PTPMT1 minibinder: how mutations at the interface change predicted binding

The target is phosphatidylglycerophosphatase and protein-tyrosine phosphatase 1 (PTPMT1) from Theria, a mitochondrial enzyme of cardiolipin synthesis. The binder is an 80-residue helical minibinder. Every structure, contact and effect on binding described here was computed, by scoring interfaces with a structure prediction model; nothing was measured.

Target sequence: MAASSVLGAGLARILFYPTLLYTLVLDKVSRAGHRDWYHRIDSTVLLGALPLRSLTLRLVEKENVRAVITMNEEYETRFLCNTFEEWKAVGVEQLRLSTVDMTGVPTLENLKKGVQFTLKYMALGKCVYVHCKAGRSRSATMVAAYLIQVYNWSPEEAVKAIADIRSHIQIRPRQVKVLKEFHRQVMAEAEKNKISQKELANE

Starting design: NDDDDDLSEEEQEIAREVRRILIKLLIDGVTGNLEAAERAFRRYLRRNGFDDEQVGDLGDFFVFIVRQLKAALDALRAAQ

Here is the predicted structure of the unmutated complex.
């Protein structure tokens, strides 16, 4: 059982770099507008592919990005992306929520961490860039969790909202399953807080 | 019609050709002369409008990929 998952993860690492190279070359050679590198999802959150070093100034200066959520494993960002220290040097805090490419599903714990991190920057009036390799699956799941929390949406509503903006996202059934559980926990926490507020008001 | 289903036949052909060329160059690098494959890759990039910084960064990335593929193949052979 675990051996099959380990083999899938190993294959994903071997195939990652050739696939990334293909994506980068094709983007320049092709002028198709359906493959925009990133999209703004709301006033706080952007969703996109790997933030190549050349994209840094646009994100910081034009998009007001001061935080990055990186859904990639370390090896995926090692060659072409800012390190933690390079992000810090330009005033950007990086949160890494490592999730295996191709087969991985963000954990509930990591979805909660990502949402809390995003809410911190929302409160400061600053933007967060949420990404993975292509900005289609792992990072879209993270952004959906954020939308569920902030807008009180169902998982289905959150996914639709992202897809209306970034039409090529691909949130897989296993990822939807974790979003449904995240939504249940958001609803349960809201009810718990409502009960606690009522008890405090009774003095 | 900006749906993915509306990609022109020309755009689809470009995607197939890019994939074919990159696979060939990577195989050439893994099985043959890496330096020659790298030069061919850099030349391909220049023909397609990549600037000197991009050619440098992507050329170095190409070499890194070939070395990673070689290491993976060596690991698989050792496991047999």
């Amino acid at each position: 059982m675990a051996a099959s998952s380990v083999l899938g993860a190993g294959l994903a690492r071997i195939l990652f770099y050739p696939t990334l190279l293909y994506t980068l070359v094709l983007d320049k050679v092709s002028r198709a507008g359906h493959r925009d590198w990133y999209h703004r999802i709301d006033s706080t959150v952007l969703l996109g592919a790997l933030p190549l070093r050349s994209l840094t100034l646009r994100l910081v200066e034009k998009e007001n990005v001061r935080a990055v959520i990186t859904m990639n494993e370390e090896y995926e960002t090692r060659f072409l992306c800012n390190t933690f220290e390079e992000w810090k040097a330009v005033g950007v805090e990086q949160l890494r929520l490592s999730t295996v490419d191709m087969t991985g599903v963000p954990t509930l714990e990591n979805l909660k961490k990502g949402v809390q991190f995003t809410l911190k920057y929302m409160a400061l009036g600053k933007c967060v860039y949420v990404h993975c390799k292509a900005g289609r699956s792992r990072s879209a799941t993270m952004v959906a969790a954020y939308l569920i929390q902030v807008y009180n949406w169902s998982p289905e509503e959150a996914v639709k909202a992202i897809a209306d903006i970034r039409s090529h996202i691909q949130i897989r059934p296993r990822q939807v399953k974790v979003l449904k559980e995240f939504h249940r926990q958001v609803m349960a926490e809201a009810e718990k807080n409502k009960i606690s507020q009522k008890e405090l008001a009774n003095e | 019609n900006d749906d993915d289903d509306d990609l022109s036949e020309e755009e689809q052909e470009i995607a197939r050709e890019v994939r074919r060329i990159l696979i060939k160059l990577l195989i050439d690098g893994v099985t043959g002369n890496l330096e020659a494959a790298e030069r061919a890759f850099r030349r391909y990039l220049r023909r397609n409008g990549f600037d000197d910084e991009q050619v440098g960064d992507l050329g170095d990335f190409f070499v890194f990929i070939v070395r990673q593929l070689k290491a993976a193949l060596d690991a698989l052979r050792a496991a047999q």

The site is a largely hydrophobic patch near the start of the target. Its core is a helical stretch carrying Y17, P18, L20, L21, Y22, L24, V25, L26 and V29, with F79 and L80 alongside. The starting design covers it with three helices. Helix 1 places A15, V18, R19 and L22 over the target's Y22, V25, L26 and V29. Helix 2 adds F41 and N48, and the loop after it adds F50. Helix 3 lays L58, D60, F61, F64 and I65 across Y17, P18, L20, L21, L24, F79 and L80. Each variant below is compared with the parent sequence, meaning the best design so far.

1. It would seem that R19->F + F61->Y leaves predicted affinity for the target about where it was, so the parent sequence stays. Binder residue 19, on helix 1, rests on the target's Y22 as arginine and still does as phenylalanine. On helix 3, F61 sits among the target's Y17, L20, L21, F79 and L80. Tyrosine keeps all of these but L20, and its side chain hydrogen-bonds to the backbone of Y17. The new polar contact may roughly offset the lost packing, though the two mutations were not separated.

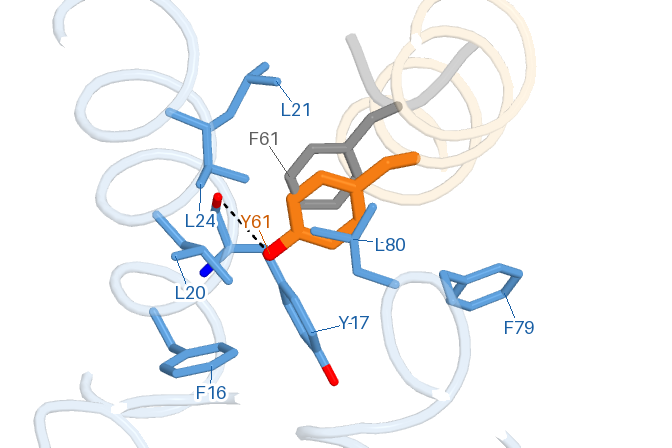
Close-up of F61->Y, with the old side chain in gray, the new one in orange and target residues, including Y17, L20, L21, F79 and L80, in blue. In every panel, a dashed line is a polar contact in that particular model; the description keeps to bonds found in a majority of the models.

2. The F64->I variant is a predicted keeper; it is expected to bind the target better, and it becomes the parent sequence. Position 64 is on helix 3, where phenylalanine lies against the target's Y17 and F79. Isoleucine keeps F79 but gives up Y17. Fewer contacts alongside a better prediction means the contacts do not explain the gain; a smaller aliphatic side chain may simply fit better here.

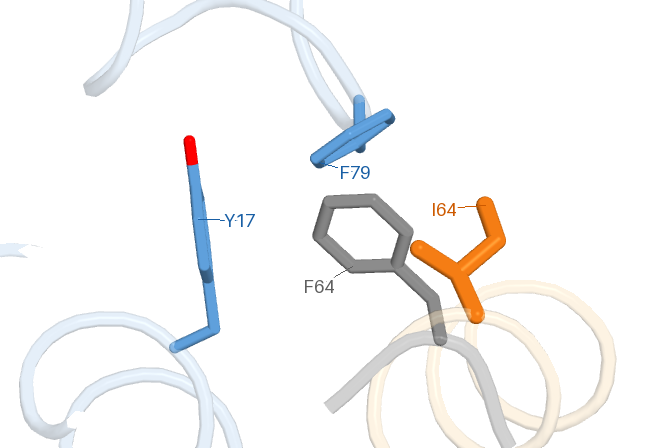
Close-up of F64->I beside the target's Y17 and F79.

3. Once the D51->E + Q54->M variant is considered, binding of the binder to the target is predicted to increase relative to the parent sequence, and both mutations are carried forward. In the loop before helix 3, D51 has no lasting partner, whereas the longer E51 forms a salt bridge with the target's R58. At the start of helix 3, Q54 only brushes the target's K28, whereas M54 settles against W37, L52 and L55. Elsewhere, the binder's L45 gains contact with V25. An acid facing an arginine and a greasy side chain among greasy neighbours both look favorable, but the gain cannot be divided between them.

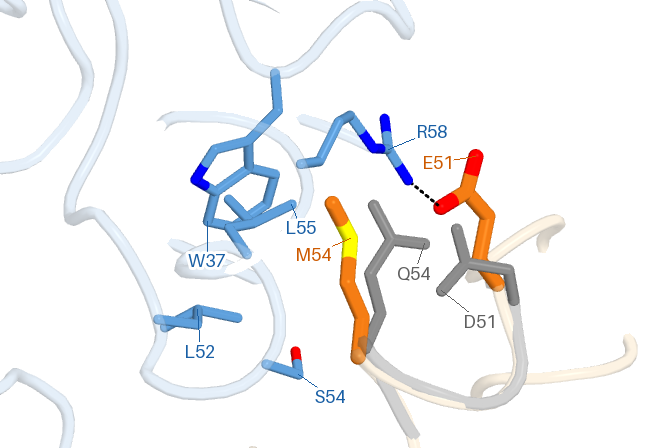
Close-up of D51->E and Q54->M near the target's W37, L52, L55 and R58, with the old binder laid onto the new pose.

4. Within the binder, the D60->S change does not noticeably alter its predicted affinity for the target, and the parent sequence is kept. Position 60 is on helix 3, but in the parent sequence its aspartate has no steady contact with the target, and neither does the serine. With nothing gained or lost at the interface, a flat result is unsurprising.

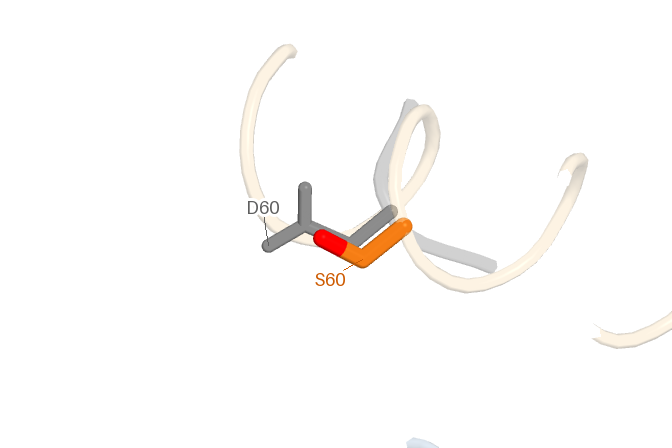
Close-up of D60->S, where no target residue is close enough to be drawn.

5. Flagging D4->E: it is predicted to be about indistinguishable from the parent sequence, which remains in place. D4 lies in the loop leading into helix 1 and makes no steady contact. Glutamate, one carbon longer, reaches the target's Y22, with both a hydrogen bond and packing, and the binder's R19 also hydrogen-bonds to that tyrosine. The contacts do not show why these additions bring no predicted benefit.

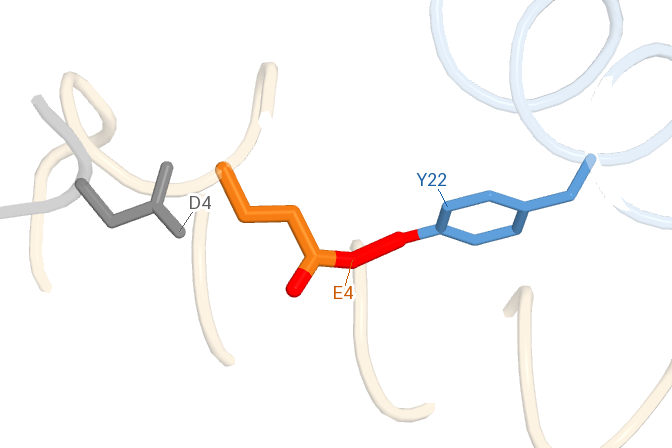
Close-up of D4->E beside the target's Y22, with the old binder laid onto the new pose.

6. The binder bearing D3->A + D4->E is predicted to engage the target about as tightly as the parent sequence does, so neither mutation is adopted. Both positions are in the N-terminal loop. D3 has no steady contact, and A3 finds none. E4 now only grazes the target's Y22, without the hydrogen bond modelled for the same glutamate in the previous variant. That contact therefore looks changeable, which may be why it counts for little.

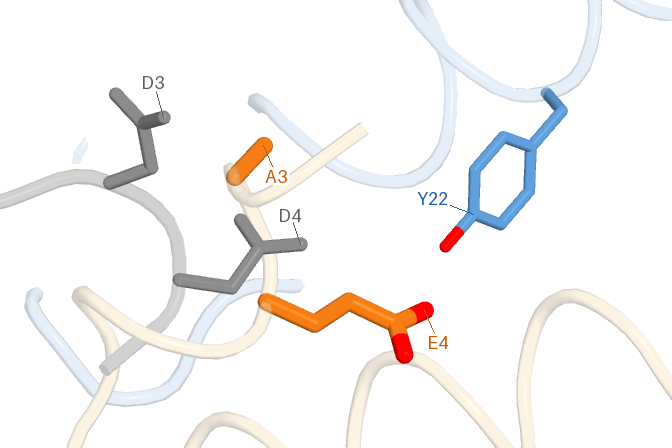
Close-up of D3->A and D4->E near the target's Y22, with the old binder laid onto the new pose.

7. It would seem that V18->N leaves predicted affinity for the target about where it was, and the parent sequence is unchanged. On helix 1, V18 lies against the target's Y22, V25, L26 and V29; polar N18 keeps only V29. A15 of the binder also loses its contacts with Y22 and L26, and F41 loses V25. In exchange, the binder's L7 and E11 rest on the target's R31, and the E11 side chain hydrogen-bonds to the backbone of A32. These new contacts may make up for the lost packing.

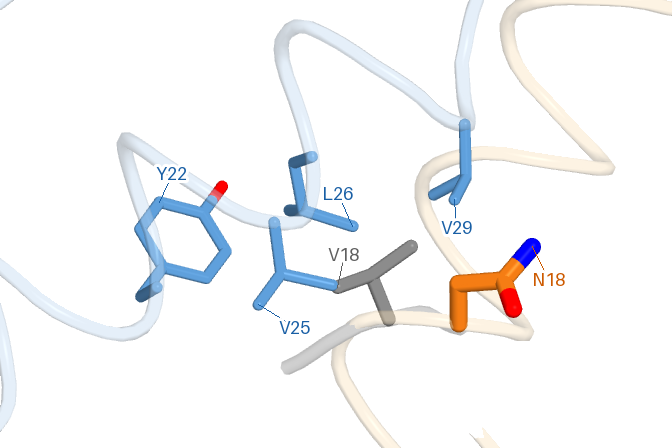
Close-up of V18->N beside the target's Y22, V25, L26 and V29.

8. The E51->Y + F61->L variant is a predicted drop; it is expected to bind the target much worse, and the parent sequence stays. In the loop, Y51 lies against the target's L55 and R58 but, being uncharged, cannot keep the salt bridge E51 makes with R58. On helix 3, L61 still meets Y17, L21 and L80 but loses L20 and F79. Either loss could matter, and this variant does not say which weighs more.

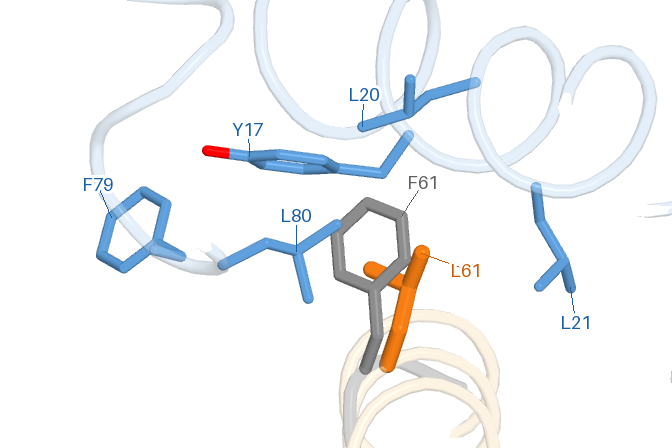
Close-up of F61->L beside the target's Y17, L20, L21, F79 and L80.

9. Once the I14->A + I65->F variant is considered, binding of the binder to the target is predicted to decrease sharply relative to the parent sequence, which is retained. The binder's I14, on helix 1, only skims the target's L26 and V29, and alanine keeps just a trace of L26. I65, on helix 3, sits against Y17, P18 and L21; phenylalanine loses L21. Several neighbouring contacts rearrange, including a new salt bridge from the binder's D3 to the target's R172. The larger ring may fit poorly at position 65, but the paired mutation leaves that open.

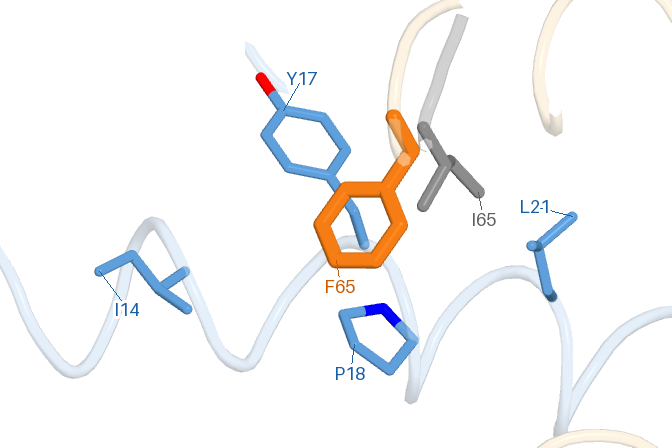
Close-up of I65->F beside the target's Y17, P18 and L21.

10. Within the binder, the F50->Y + L69->K change decreases its predicted affinity for the target, so the parent sequence carries on. In the loop, Y50 keeps F50's packing on the target's V25 and K28, and its side chain adds hydrogen bonds to the backbone of L24 and V25. Near the end of helix 3, K69 still lies against P18, as L69 does. The contacts look no poorer, so they do not explain the loss; placing a charge beside a greasy proline is one possible cost.

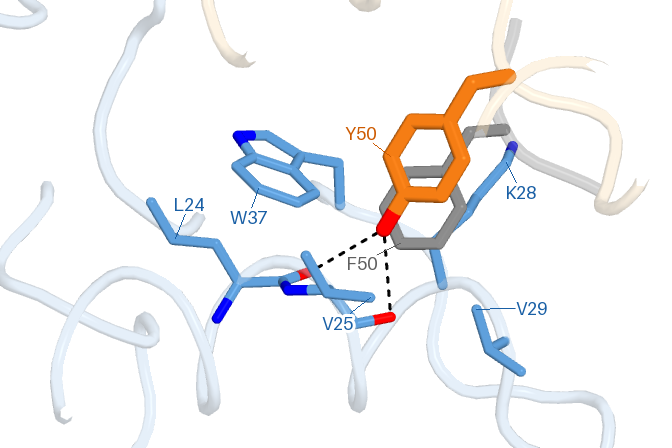
Close-up of F50->Y near the target's L24, V25 and K28.

11. Flagging V18->I: it is predicted to be about indistinguishable from the parent sequence, which is left as it was. Isoleucine, a slightly larger aliphatic residue, touches the same four target residues on helix 1's side of the interface: Y22, V25, L26 and V29. Around it, R19 gains a hydrogen bond to Y22 and F50 reaches V29, while A15 loses its backbone hydrogen bond to Y22, and L22 and L45 both lose V25. The small gains and losses appear to balance.

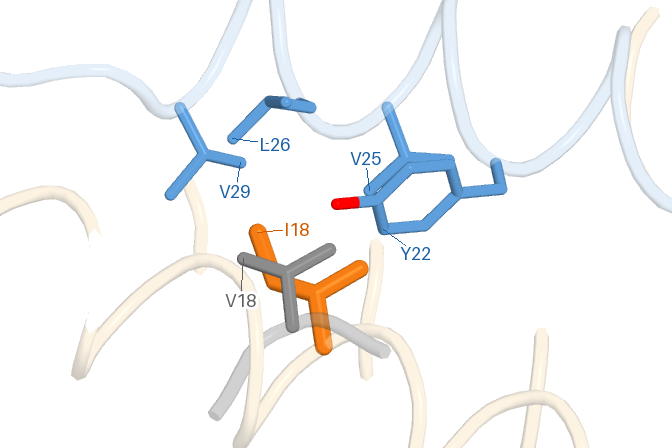
Close-up of V18->I beside the target's Y22, V25, L26 and V29.

12. The binder bearing D57->Y is predicted to engage the target far less tightly than the parent sequence does, and the aspartate is kept. On helix 3, D57 lies against the target's L52 and S54, and its side chain hydrogen-bonds to S54, including its backbone. Y57 gives up S54 altogether; it contacts L52 and L80 and hydrogen-bonds to the backbone of L80. The binder's M54 also loses L52. A compact, charged acid seems better matched to the polar serine than a bulky aromatic ring.

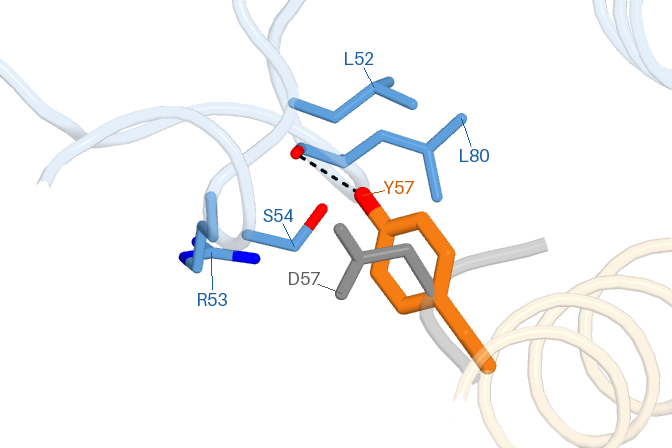
Close-up of D57->Y near the target's L52, S54 and L80.

13. It would seem that A15->E leaves predicted affinity for the target about where it was, so the parent sequence stands. Position 15 is on helix 1, where alanine contacts the target's L26 and its backbone hydrogen-bonds to Y22. Glutamate retains both. Since the hydrogen bond comes from the binder's backbone, a new side chain need not disturb it.

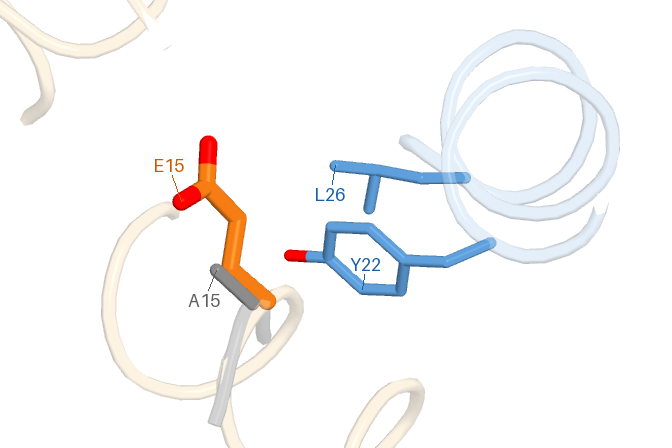
Close-up of A15->E beside the target's Y22 and L26.

14. The F61->V variant is a predicted drop; it is expected to bind the target far worse, and the parent sequence is kept. F61, on helix 3, fills the space between the target's Y17, L20, L21, F79 and L80. With valine the model cannot settle on a reliable arrangement, so no replacement contacts can be described. Valine is much smaller and has no ring, and probably leaves this greasy pocket underfilled.

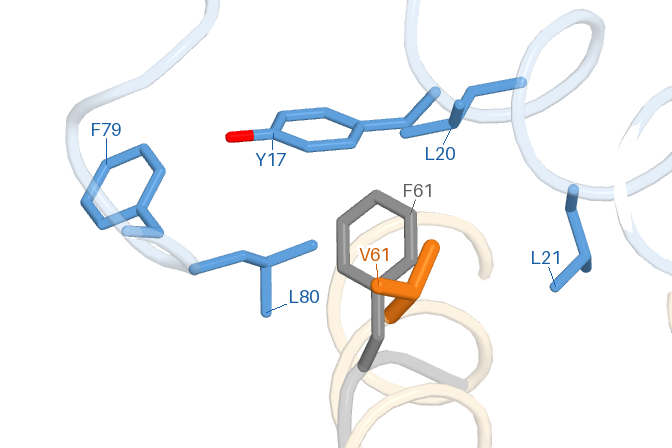
Close-up of F61->V beside the target's Y17, L20, L21, F79 and L80.

15. Once the E53->L + I65->D variant is considered, binding of the binder to the target is predicted to fall steeply relative to the parent sequence, which remains. Both positions are on helix 3. E53 scarcely meets the target's S54, while I65 lies against Y17, P18 and L21. The model again gives no dependable pose, so the new contacts are unknown. A negative charge in I65's hydrophobic surroundings is a likely cost, although the two mutations were not tested apart.

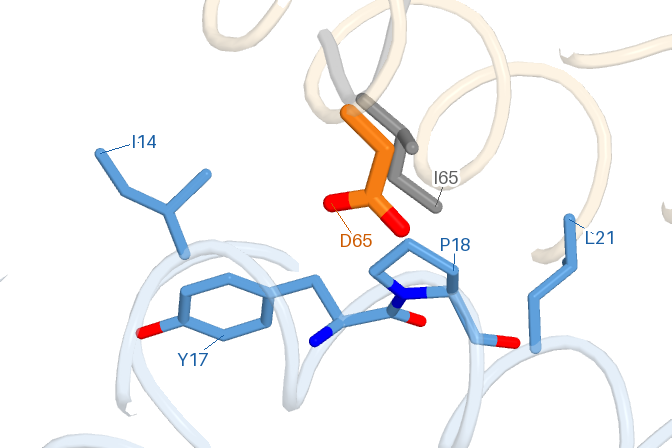
Close-up of I65->D near the target's Y17, P18 and L21, with the variant laid onto the earlier design's pose.

16. Within the binder, the L26->I change does not noticeably alter its predicted affinity for the target, and the parent sequence is unchanged. The binder's L26, at the far end of helix 1 from the N-terminus, only grazes the target's P18, and isoleucine does the same. The binder's F62 picks up contact with L21. Swapping one aliphatic side chain for another of equal size at the rim would be expected to matter little.

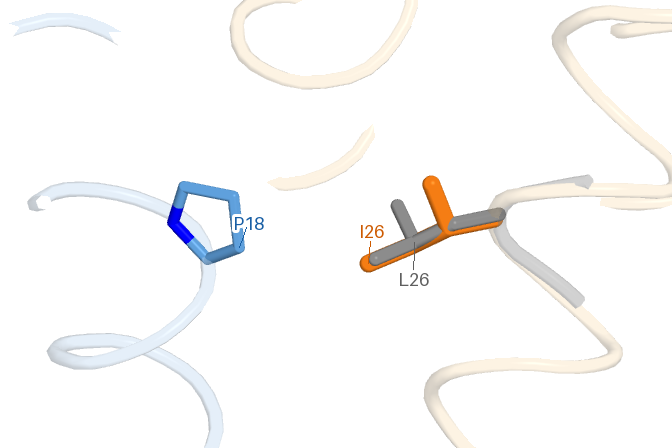
Close-up of the binder's L26->I beside the target's P18.

The overall best is the variant from paragraph 3, which carries F64->I, D51->E and Q54->M together. It is predicted to bind far better than the starting design, with a confidently modelled interface.

Final design: NDDDDDLSEEEQEIAREVRRILIKLLIDGVTGNLEAAERAFRRYLRRNGFEDEMVGDLGDFFVIIVRQLKAALDALRAAQ

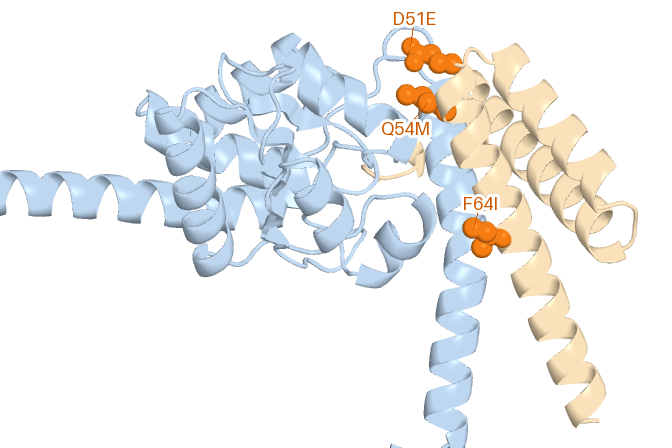
The whole final complex, with the target in pale blue, the binder in pale orange and the side chains that differ from the start as orange spheres.

What this target wants from a binder

The predictions favor a greasy helix 3 laid over the target's Y17, P18, L21, F79 and L80. Position 61 needs a large aromatic: phenylalanine serves best, tyrosine is tolerated in the one pair tried, and valine alone is strongly disfavored. Leucine also did badly, but alongside the loss of E51. Position 65 favors isoleucine; phenylalanine and aspartate both came with steep predicted losses, each in a pair. At position 64, isoleucine is preferred to phenylalanine.

The edge near the target's R58 and S54 calls for more polar chemistry. The predictions favor an acid at 57 to meet S54, and the pairing of glutamate at 51, facing R58, with methionine at 54, set against W37, L52 and L55. How much each of that pair contributes is unresolved.

Helix 1 is more forgiving. Position 18 accepts valine, isoleucine or asparagine, and position 15 accepts alanine or glutamate, with little predicted change. Positions 4, 26 and 60 also seem to offer little leverage through the mutations tried. What to avoid is an undersized side chain at 61, a bulky aromatic at 57 and, more tentatively, a charge at 65. The F50->Y + L69->K pair is also best left out, though which half is at fault is unknown. Finally, an added contact is not a predicted gain in itself: new hydrogen bonds to Y22 or to the target's backbone repeatedly brought none.